User: The target is a surface antigen from Thermomonosporaceae: MHRMIATAVVVSASAALFPAAPATAAASAPKAAPKAAPSVVAAPEVTSAACKKPCNRKIVNDYPYKTSSWHKTDPWNFYRRECVSFAAWRIRQRLGVKFHNHFRGVQWGNAKNWDNAARRARVKVNRTPKVGAIAQWNAGKFGHVAYVARVNRSTVVVEEYNKGGTHRYGTRTIKRSSVQNYIHFF

The starting nanobody, numbered sequentially along its chain, is: EVQLVESGGGLVQPGGSLRLSCAASGRTFRIGAMGWFRQAPGQEREFVALILLGSGITDYSDSAKGRFTISRDNAKNTVYLQMNSLKPEDTGVYFCAASGRGGNPINYWGQGTQVTVSS

A model of the two together, with the target as the first chain:
């Protein structure tokens, strides 16, 4: 996504792929002194519809597509019964965020991309667990994500789908330090 | 091969309205995403609005919320951006963008249509 991208539309663009418009400088509009719109998108806000305690701590397989074919996409454009589809369900249902695979114009894709996608979408990423955060790992071919249901002194309890390729719901109690990133949609 | 063709750009006074259209050809997008990005001179392209074609879920940048509405016509393979209460800060080239399958990167781009908001 680069600046394509497309058209990214800039100055010494490769080939004729980019009609001259790339000239980001094709502007006939020189720098006027208008108040610049904020070019930075604010971090997502958790709405008042977000699931509250103890709802956000429940360990329950309420995922609506648990018996569906995993070759179909869910309404948020993730493949069903994948870890990312379950995480999107938790983000939407428990946190009230209207999350989807292109949230804020950023492609989220495979779980291993979610840390980078979150940063580009200005969603907070750190190493501090919280109930409602998404635990994220880059390891493996596709990475992994899980919903943090509980935070203990040295461990977290996570809910997930497709751990180990199972396409099924699971929970684990794991060391909180074993999680590469915690992504906070609230 | 997919082509995206924008139309509806132009010059408008602050407070005015424009409706952009993006017609897709070369395939019918059933489960991808389509939307709009814009680029002002000297700035990086920024997200404006996007709609998921399977579910109809919409998303907007903070600057677009409340003023812009993205919609689609499935029968015509076309996506619209209704822009109301336009401000000089909305000036730029507006690009239609599409992802052809759910989960894929946005990898189809139109050539852009100029929107200029000035008094």
């Amino acid at each position: 996504m680069h600046r394509m991208i497309a058209t990214a539309v800039v100055v010494s663009a490769s080939a004729a792929l980019f009609p001259a418009a790339p000239a980001t400088a094709a502007a006939s509009a020189p720098k006027a002194a208008p108040k610049a719109a904020p070019s930075v998108v604010a971090a997502p806000e958790v709405t008042s519809a977000a699931c509250k305690k103890p709802c956000n701590r429940k360990i329950v397989n309420d995922y609506p597509y648990k018996t569906s074919s995993w070759h179909k996409t869910d309404p948020w454009n993730f493949y069903r019964r994948e870890c990312v589809s379950f995480a999107a369900w938790r983000i939407r249902q428990r946190l009230g965020v209207k999350f989807h695979n292109h949230f804020r114009g950023v492609q989220w894709g495979n779980a291993k991309n979610w840390d980078n996608a979150a940063r580009r979408a200005r969603v907070k990423v750190n190493r501090t667990p919280k109930v409602g955060a998404i635990a994220q790992w880059n390891a493996g071919k596709f990475g992994h994500v899980a919903y943090v249901a509980r935070v203990n002194r040295s461990t977290v309890v996570v809910e997930e789908y497709n751990k180990g390729g199972t396409h099924r719901y699971g929970t684990r109690t794991i060391k909180r330090s074993s999680v590469q990133n915690y992504i906070h949609f609230f | 091969e997919v082509q995206l063709v924008e139309s509806g750009g132009g010059l408008v006074q602050p407070g005015g309205s424009l409706r952009l259209s993006c017609a897709a050809s070369g395939r019918t997008f059933r489960i991808g995403a389509m939307g709009w990005f814009r680029q002002a001179p000297g700035q990086e392209r920024e997200f404006v609005a996007l709609i998921l074609l399977g579910s109809g879920i919409t998303d907007y940048s903070d600057s677009a919320k409340g003023r812009f509405t993205i919609s689609r016509d499935n029968a015509k393979n076309t996506v619209y951006l209704q822009m109301n209460s336009l401000k000089p800060e909305d000036t730029g080239v507006y690009f239609c963008a599409a992802s052809g399958r759910g989960g894929n990167p946005i990898n189809y781009w139109g050539q852009g249509t100029q929107v200029t908001v000035s008094s």

Expert: All structures and effects here come from computational prediction, so real binding may differ.

User: In the first trial, what does S55T do to affinity?

Expert: It reduces predicted affinity. The binder's Ser55, in CDR2, rests against the target's Pro75 and hydrogen bonds to its backbone. Threonine keeps the packing but loses the bond, and the binder docks differently. Its extra methyl group may keep the hydroxyl from lining up.

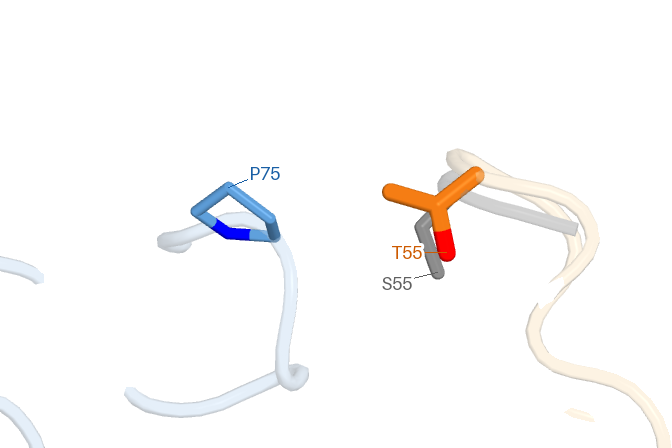
S55T beside target Pro75, with the old side chain gray, the new one orange and target residues blue. Here and below, any dashes link polar atoms that lie close in one sampled model; the text goes by what most predictions agree on, which may be fewer bonds.

User: Determine whether binding rises after D59Y with G102R.

Expert: No, predicted binding falls sharply, and no reliable pose emerges. The binder's Asp59, in CDR2, hydrogen bonds to the target's His100 and Arg104 backbone, while its Gly102, in CDR3, grazes the target's Asn77 and Asn101. Losing the carboxylate or crowding either site could be responsible.

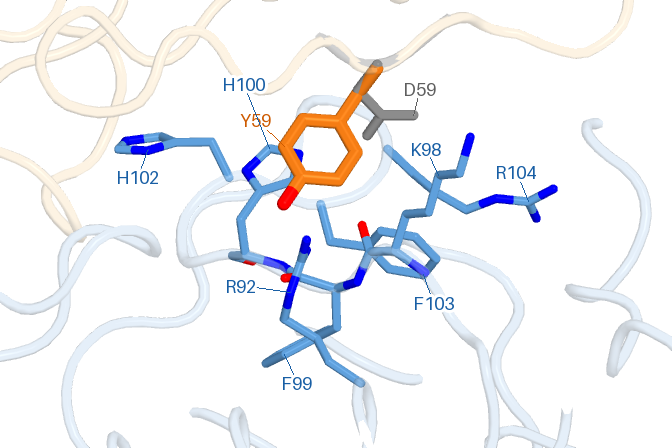
D59Y near target His100, His102 and Arg104.

User: Tell me if A33E with P105H compromises binding.

Expert: Yes, predicted binding is compromised, and the placement becomes uncertain. In the parent sequence, CDR1's Ala33 lightly touches the target's Asn77 and His102, and CDR3's Pro105 lies against the target's Gln107. Glutamate adds bulk and charge, and histidine removes proline's rigidity, but their effects can't be separated.

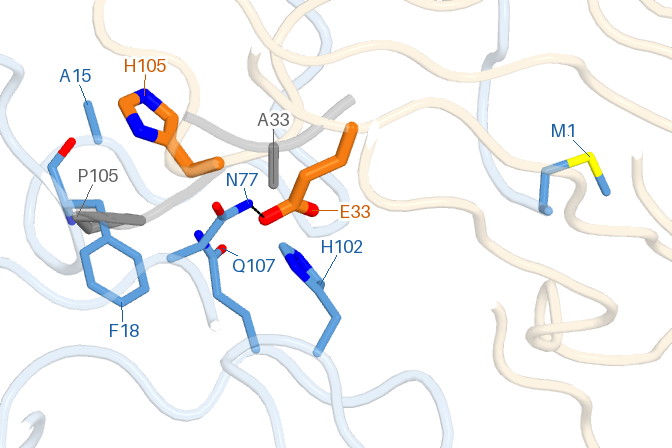
A33E and P105H with target Asn77, His102 and Gln107.

User: Does the I57Q variant retain, exceed or fall short of the parent sequence's binding?

Expert: It is predicted to exceed it by a wide margin. The binder's Ile57, in CDR2, only brushes the target's Pro75, Trp76, Arg92 and His100. In a new pose, glutamine hydrogen bonds to the target's Arg92 and Lys98 backbone. Its amide reaches polar partners that isoleucine can't use, which probably helps in this setting. I57Q joins the parent sequence.

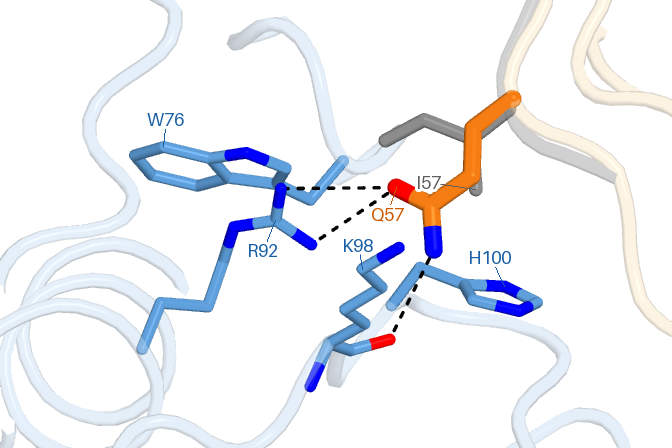
I57Q among target Trp76, Arg92, Lys98 and His100.

User: What do Q57I, P105R and I106Y together do to affinity?

Expert: They greatly reduce predicted affinity, and the pose changes. The binder's residue 57 loses its bonds to the target's Arg92 and Lys98. In CDR3, Arg105 just skims the target's Gln107, as the proline does in this parent sequence. Tyr106 bonds to the target's His102 and Gln107, where isoleucine has no lasting contact, yet that gain doesn't rescue the combination.

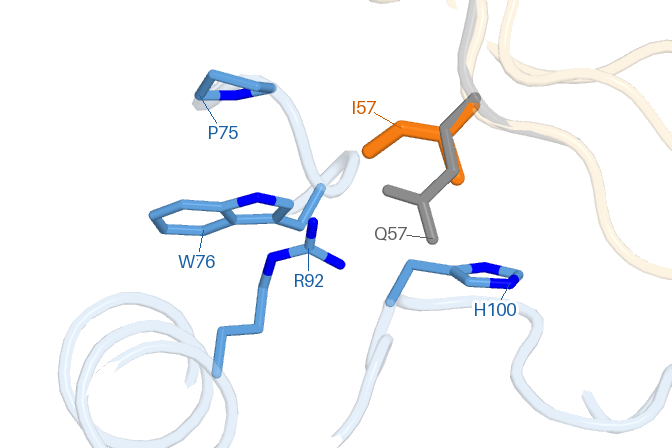
Q57I near target Pro75, Trp76, Arg92 and His100.

User: Does binding rise after S55T, D59S and S99G?

Expert: No, modelled binding drops steeply as the pose shifts. The binder's Thr55 again lacks the bond to the target's Pro75. Ser59 still bonds to the target's His100, but loses the packing there and the bond to the Arg104 backbone, perhaps because it is shorter than aspartate. The binder's residue 99, in CDR3, makes only faint contact before and after.

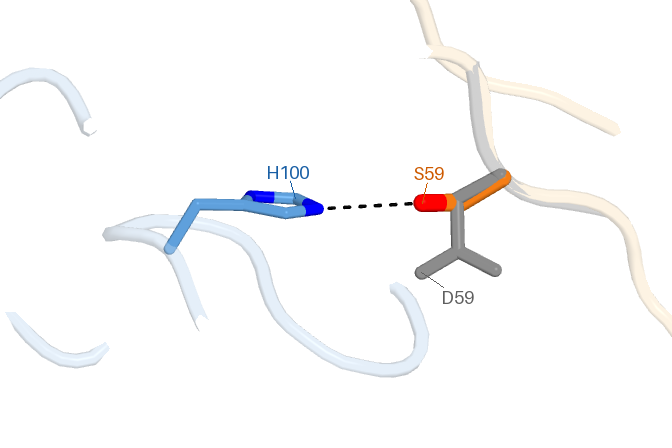
D59S beside target His100.

User: Does P105R alone compromise binding?

Expert: Yes, binding is expected to weaken. The binder's Arg105 leans on the target's Gln107 more fully than the proline does, but the binder sits differently. That local contact doesn't explain the loss.

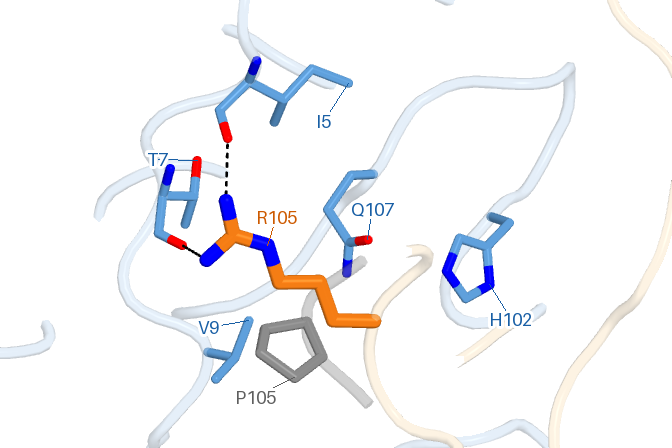
P105R near target His102 and Gln107.

User: Does I106Y alone retain, exceed or fall short of the parent sequence's binding?

Expert: It falls far short in the prediction, with no dependable pose. The binder's Ile106 has no persistent contact to lose, so the contacts offer no explanation. The larger ring may be hard to accommodate in this version of the binder.

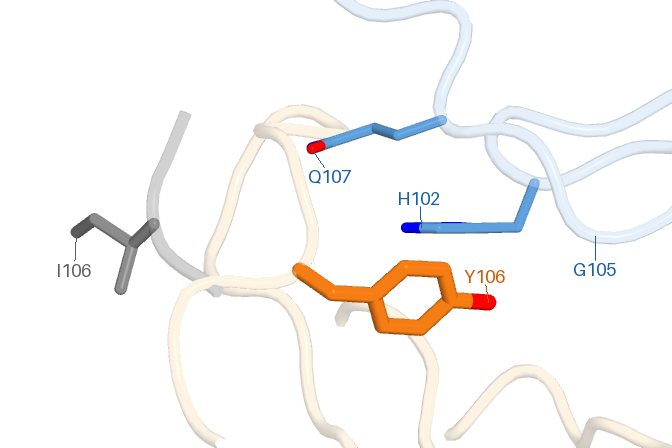
I106Y near target His102, Gly105 and Gln107.

User: What does pairing G54D with I106Y do to affinity?

Expert: It cuts computed affinity heavily, again leaving the pose unresolved. Neither Gly54, in the binder's CDR2, nor its Ile106 holds the target steadily in the parent sequence. Since I106Y alone fares similarly, this says little about aspartate at 54.

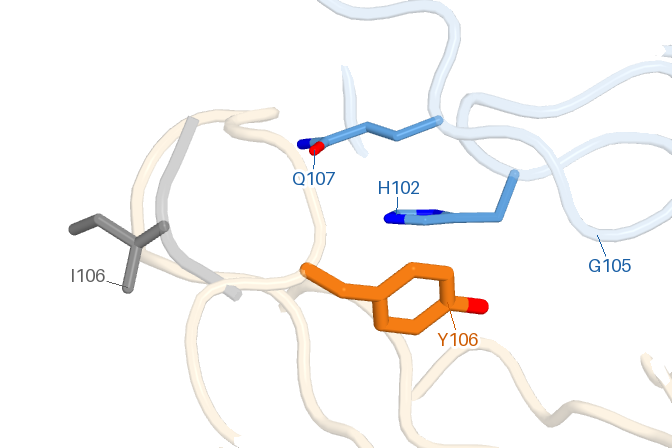
I106Y, from the pair with G54D, near target His102, Gly105 and Gln107.

User: Determine whether binding rises after P105R with I106Y.

Expert: No, it is predicted to fall a long way, and the binder finds no convincing position. The two binder residues being replaced offer little beyond Pro105's light touch on the target's Gln107, so lost contacts hardly account for it. Each change is unfavorable alone in this parent sequence, and neither compensates for the other.

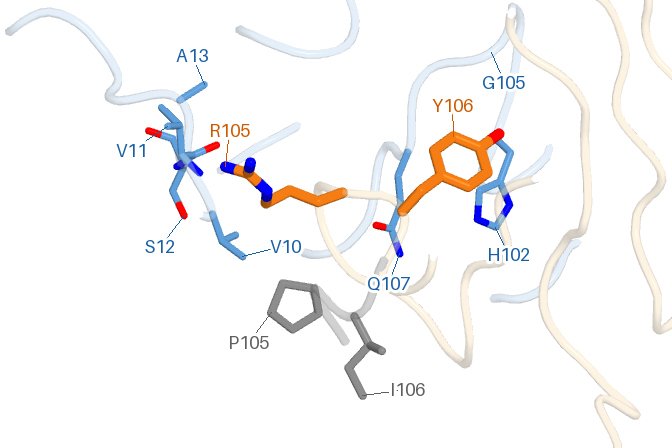
P105R and I106Y near target His102, Gly105 and Gln107.

User: Tell me if S55Q, S99D and N104D compromise binding.

Expert: Yes, modelled binding is weaker, in a different pose. The binder's Gln55 packs against the target's Pro75 without serine's hydrogen bond. In CDR3, Asp99 only grazes the target's His102, and Asp104 loses the bond that Asn104's backbone makes to the target's Gln107. Either lost bond, or the added negative charge, could contribute.

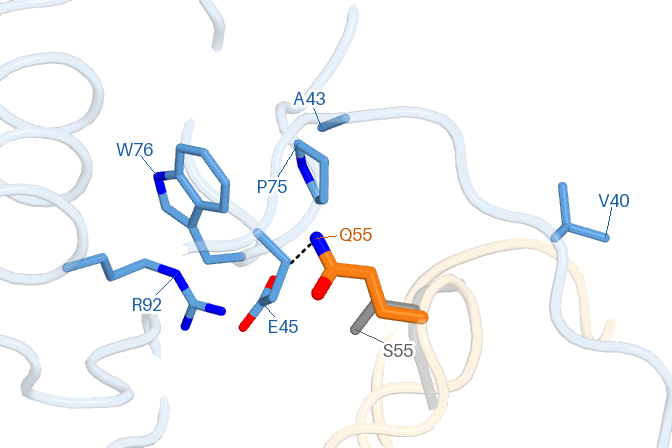
S55Q near target Pro75, Trp76 and Arg92.

User: How does a variant with A33Y, R101F and G102R compare with the parent sequence?

Expert: Its predicted binding falls far short, with no trustworthy pose. In the parent sequence, Ala33 nestles against the target's His102, CDR3's Arg101 rests on the target's Thr73, and Gly102 bonds through its backbone to the target's Asn77 and Asn101. Large side chains in place of the alanine and glycine may prevent that close approach.

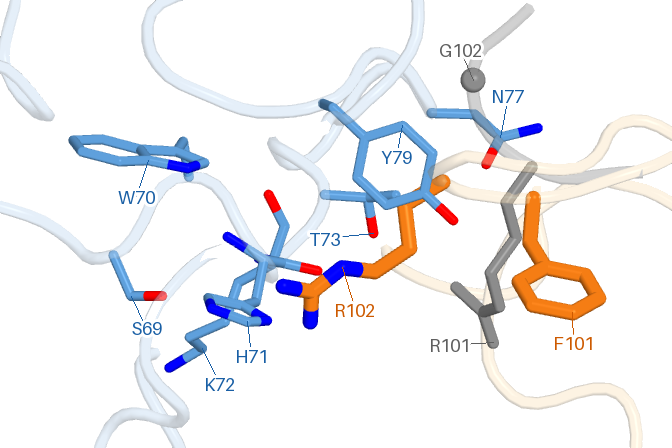
R101F and G102R near target Thr73, Asn77 and Tyr79.

User: What do S55W, G102E and N104F do to affinity?

Expert: They lower expected affinity severely, and no clear pose remains. All the replaced binder residues make hydrogen bonds to the target: Ser55 to Pro75, Gly102 to Asn77 and Asn101, and Asn104 to Gln107. Bulkier residues could disturb any of these, so no single change takes the blame.

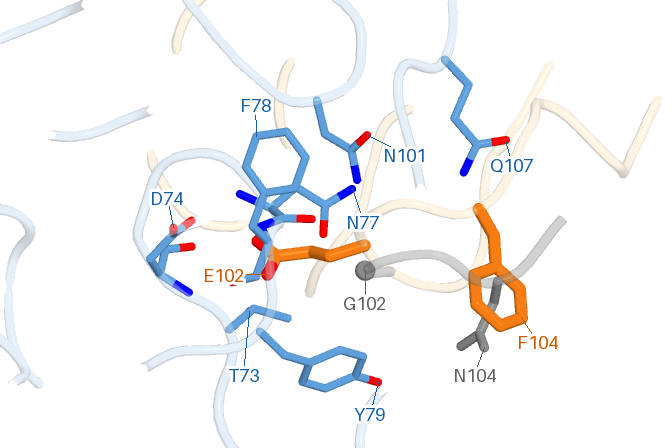
G102E and N104F near target Asn77, Asn101 and Gln107.

User: Does binding rise after F29S, P105R and I106Y?

Expert: Yes, predicted binding rises, and all three join the parent sequence. The binder's Tyr106 now packs against the target's Gly105 and Gln107 and bonds to that glycine's backbone, while Arg105 merely brushes Gln107. As the pose shifts, the binder's Gly103 gains backbone bonds to the target's Asn101 and Gln107, and its Gly102 bonds differently to the target's Asn77. The binder's Leu50 and Arg101 lose their packing on the target's His100 and Thr73, respectively.

Without F29S, the same CDR3 pair does much worse, so F29S makes the difference here. Yet the binder's residue 29, in CDR1, has no stable target contact either way. Its effect is presumably indirect, perhaps through how the loops settle.

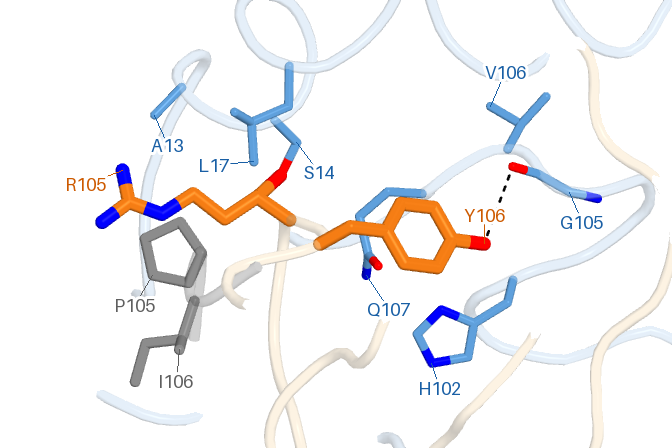
P105R and I106Y beside target His102, Gly105 and Gln107.

User: Tell me if S55F with R105Y compromises binding.

Expert: Yes, computed binding suffers badly. The binder's Phe55 packs against the target's Pro75 and Ala43 but has no hydroxyl for the hydrogen bond. Tyr105 leaves the target's Gln107 for its Ala16. In the shifted pose, the binder's Leu50 regains the target's His100, but Tyr106 loses its hold on the target's Gly105. The new nonpolar contacts seem a poor exchange for the lost bonds.

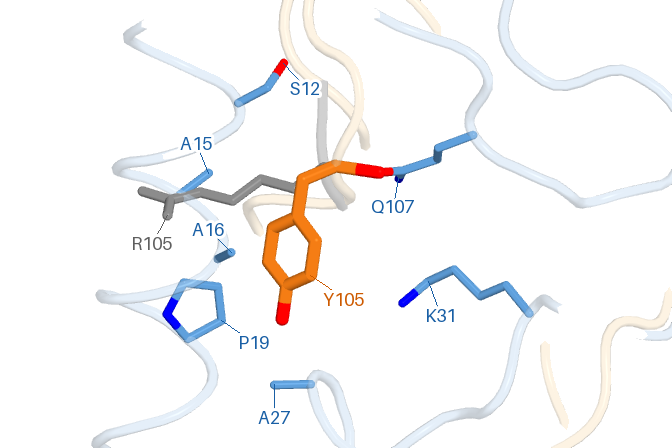
R105Y near target Ala16 and Gln107.

User: Does Q57I with Y108A retain, exceed or fall short of the parent sequence's binding?

Expert: It exceeds it in the prediction, and both changes are kept. The binder's Ile57 gives up the bonds to the target's Arg92 and Lys98 for glancing contacts, and its residue 108, at the end of CDR3, has no lasting contact before or after. The pose shifts, but these contacts don't explain the gain. Removing the tyrosine ring may let CDR3 settle better, though neither change is tested alone in this background.

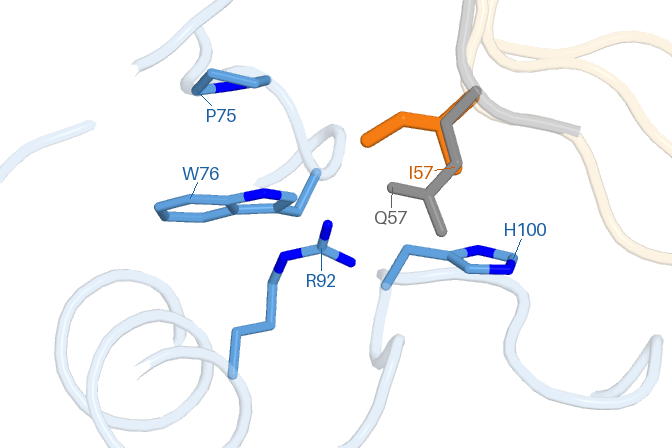
Q57I beside target Pro75, Trp76, Arg92 and His100.

User: Which design is best overall?

Expert: This last one, with a confidently modelled interface and far stronger predicted binding than the start. It carries F29S, P105R, I106Y and Y108A, with isoleucine restored at 57: EVQLVESGGGLVQPGGSLRLSCAASGRTSRIGAMGWFRQAPGQEREFVALILLGSGITDYSDSAKGRFTISRDNAKNTVYLQMNSLKPEDTGVYFCAASGRGGNRYNAWGQGTQVTVSS

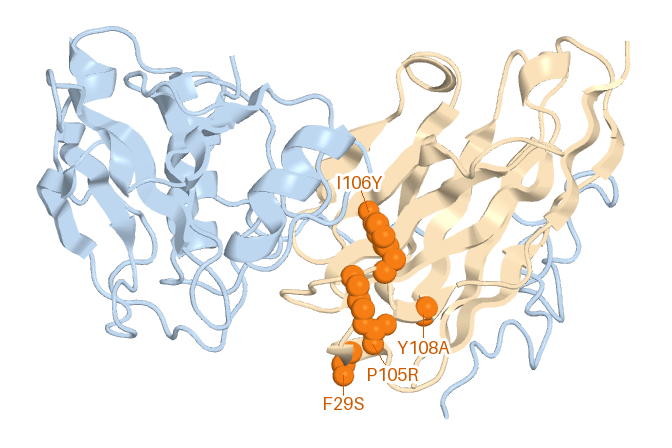
The final complex, with the target pale blue, the binder pale orange and side chains that differ from the start as orange spheres.

User: What does this target want from a binder?

Expert: The predictions favor a close fit to the target's loops around Pro75 to Tyr79 and His100 to Asn110. In the binder's CDR2, they favor a small hydroxyl side chain, Ser55, for the target's Pro75 backbone, and a carboxylate, Asp59, for its His100 and Arg104 backbone. The binder's Ala33, Leu50 and Leu52 supply nonpolar packing around the target's His102, and framework Phe47 covers the target's Arg104 and Gly105.

In CDR3, the binder's backbone from Gly100 to Gly103 bonds to the target's Asn77, Tyr79, Asn101 and Gln107, which probably suits the glycines there. The binder's Ser99 bonds to the target's Gln107, and its Asn104 to the target's Asn110 backbone. Tyr106 offers both ring packing and a hydrogen bond at the target's Gly105, but appears in improved designs only alongside Ser29 and Arg105. The binder's Gln57 helps the starting design greatly, yet the best design does without it.

The predictions argue against replacing the binder's Ser55 and, less firmly because those changes come in groups, against replacing Asp59 or enlarging Ala33 or Gly102. They also warn against judging a change by its added contacts alone, since its value can depend on residues that make no steady contact with the target.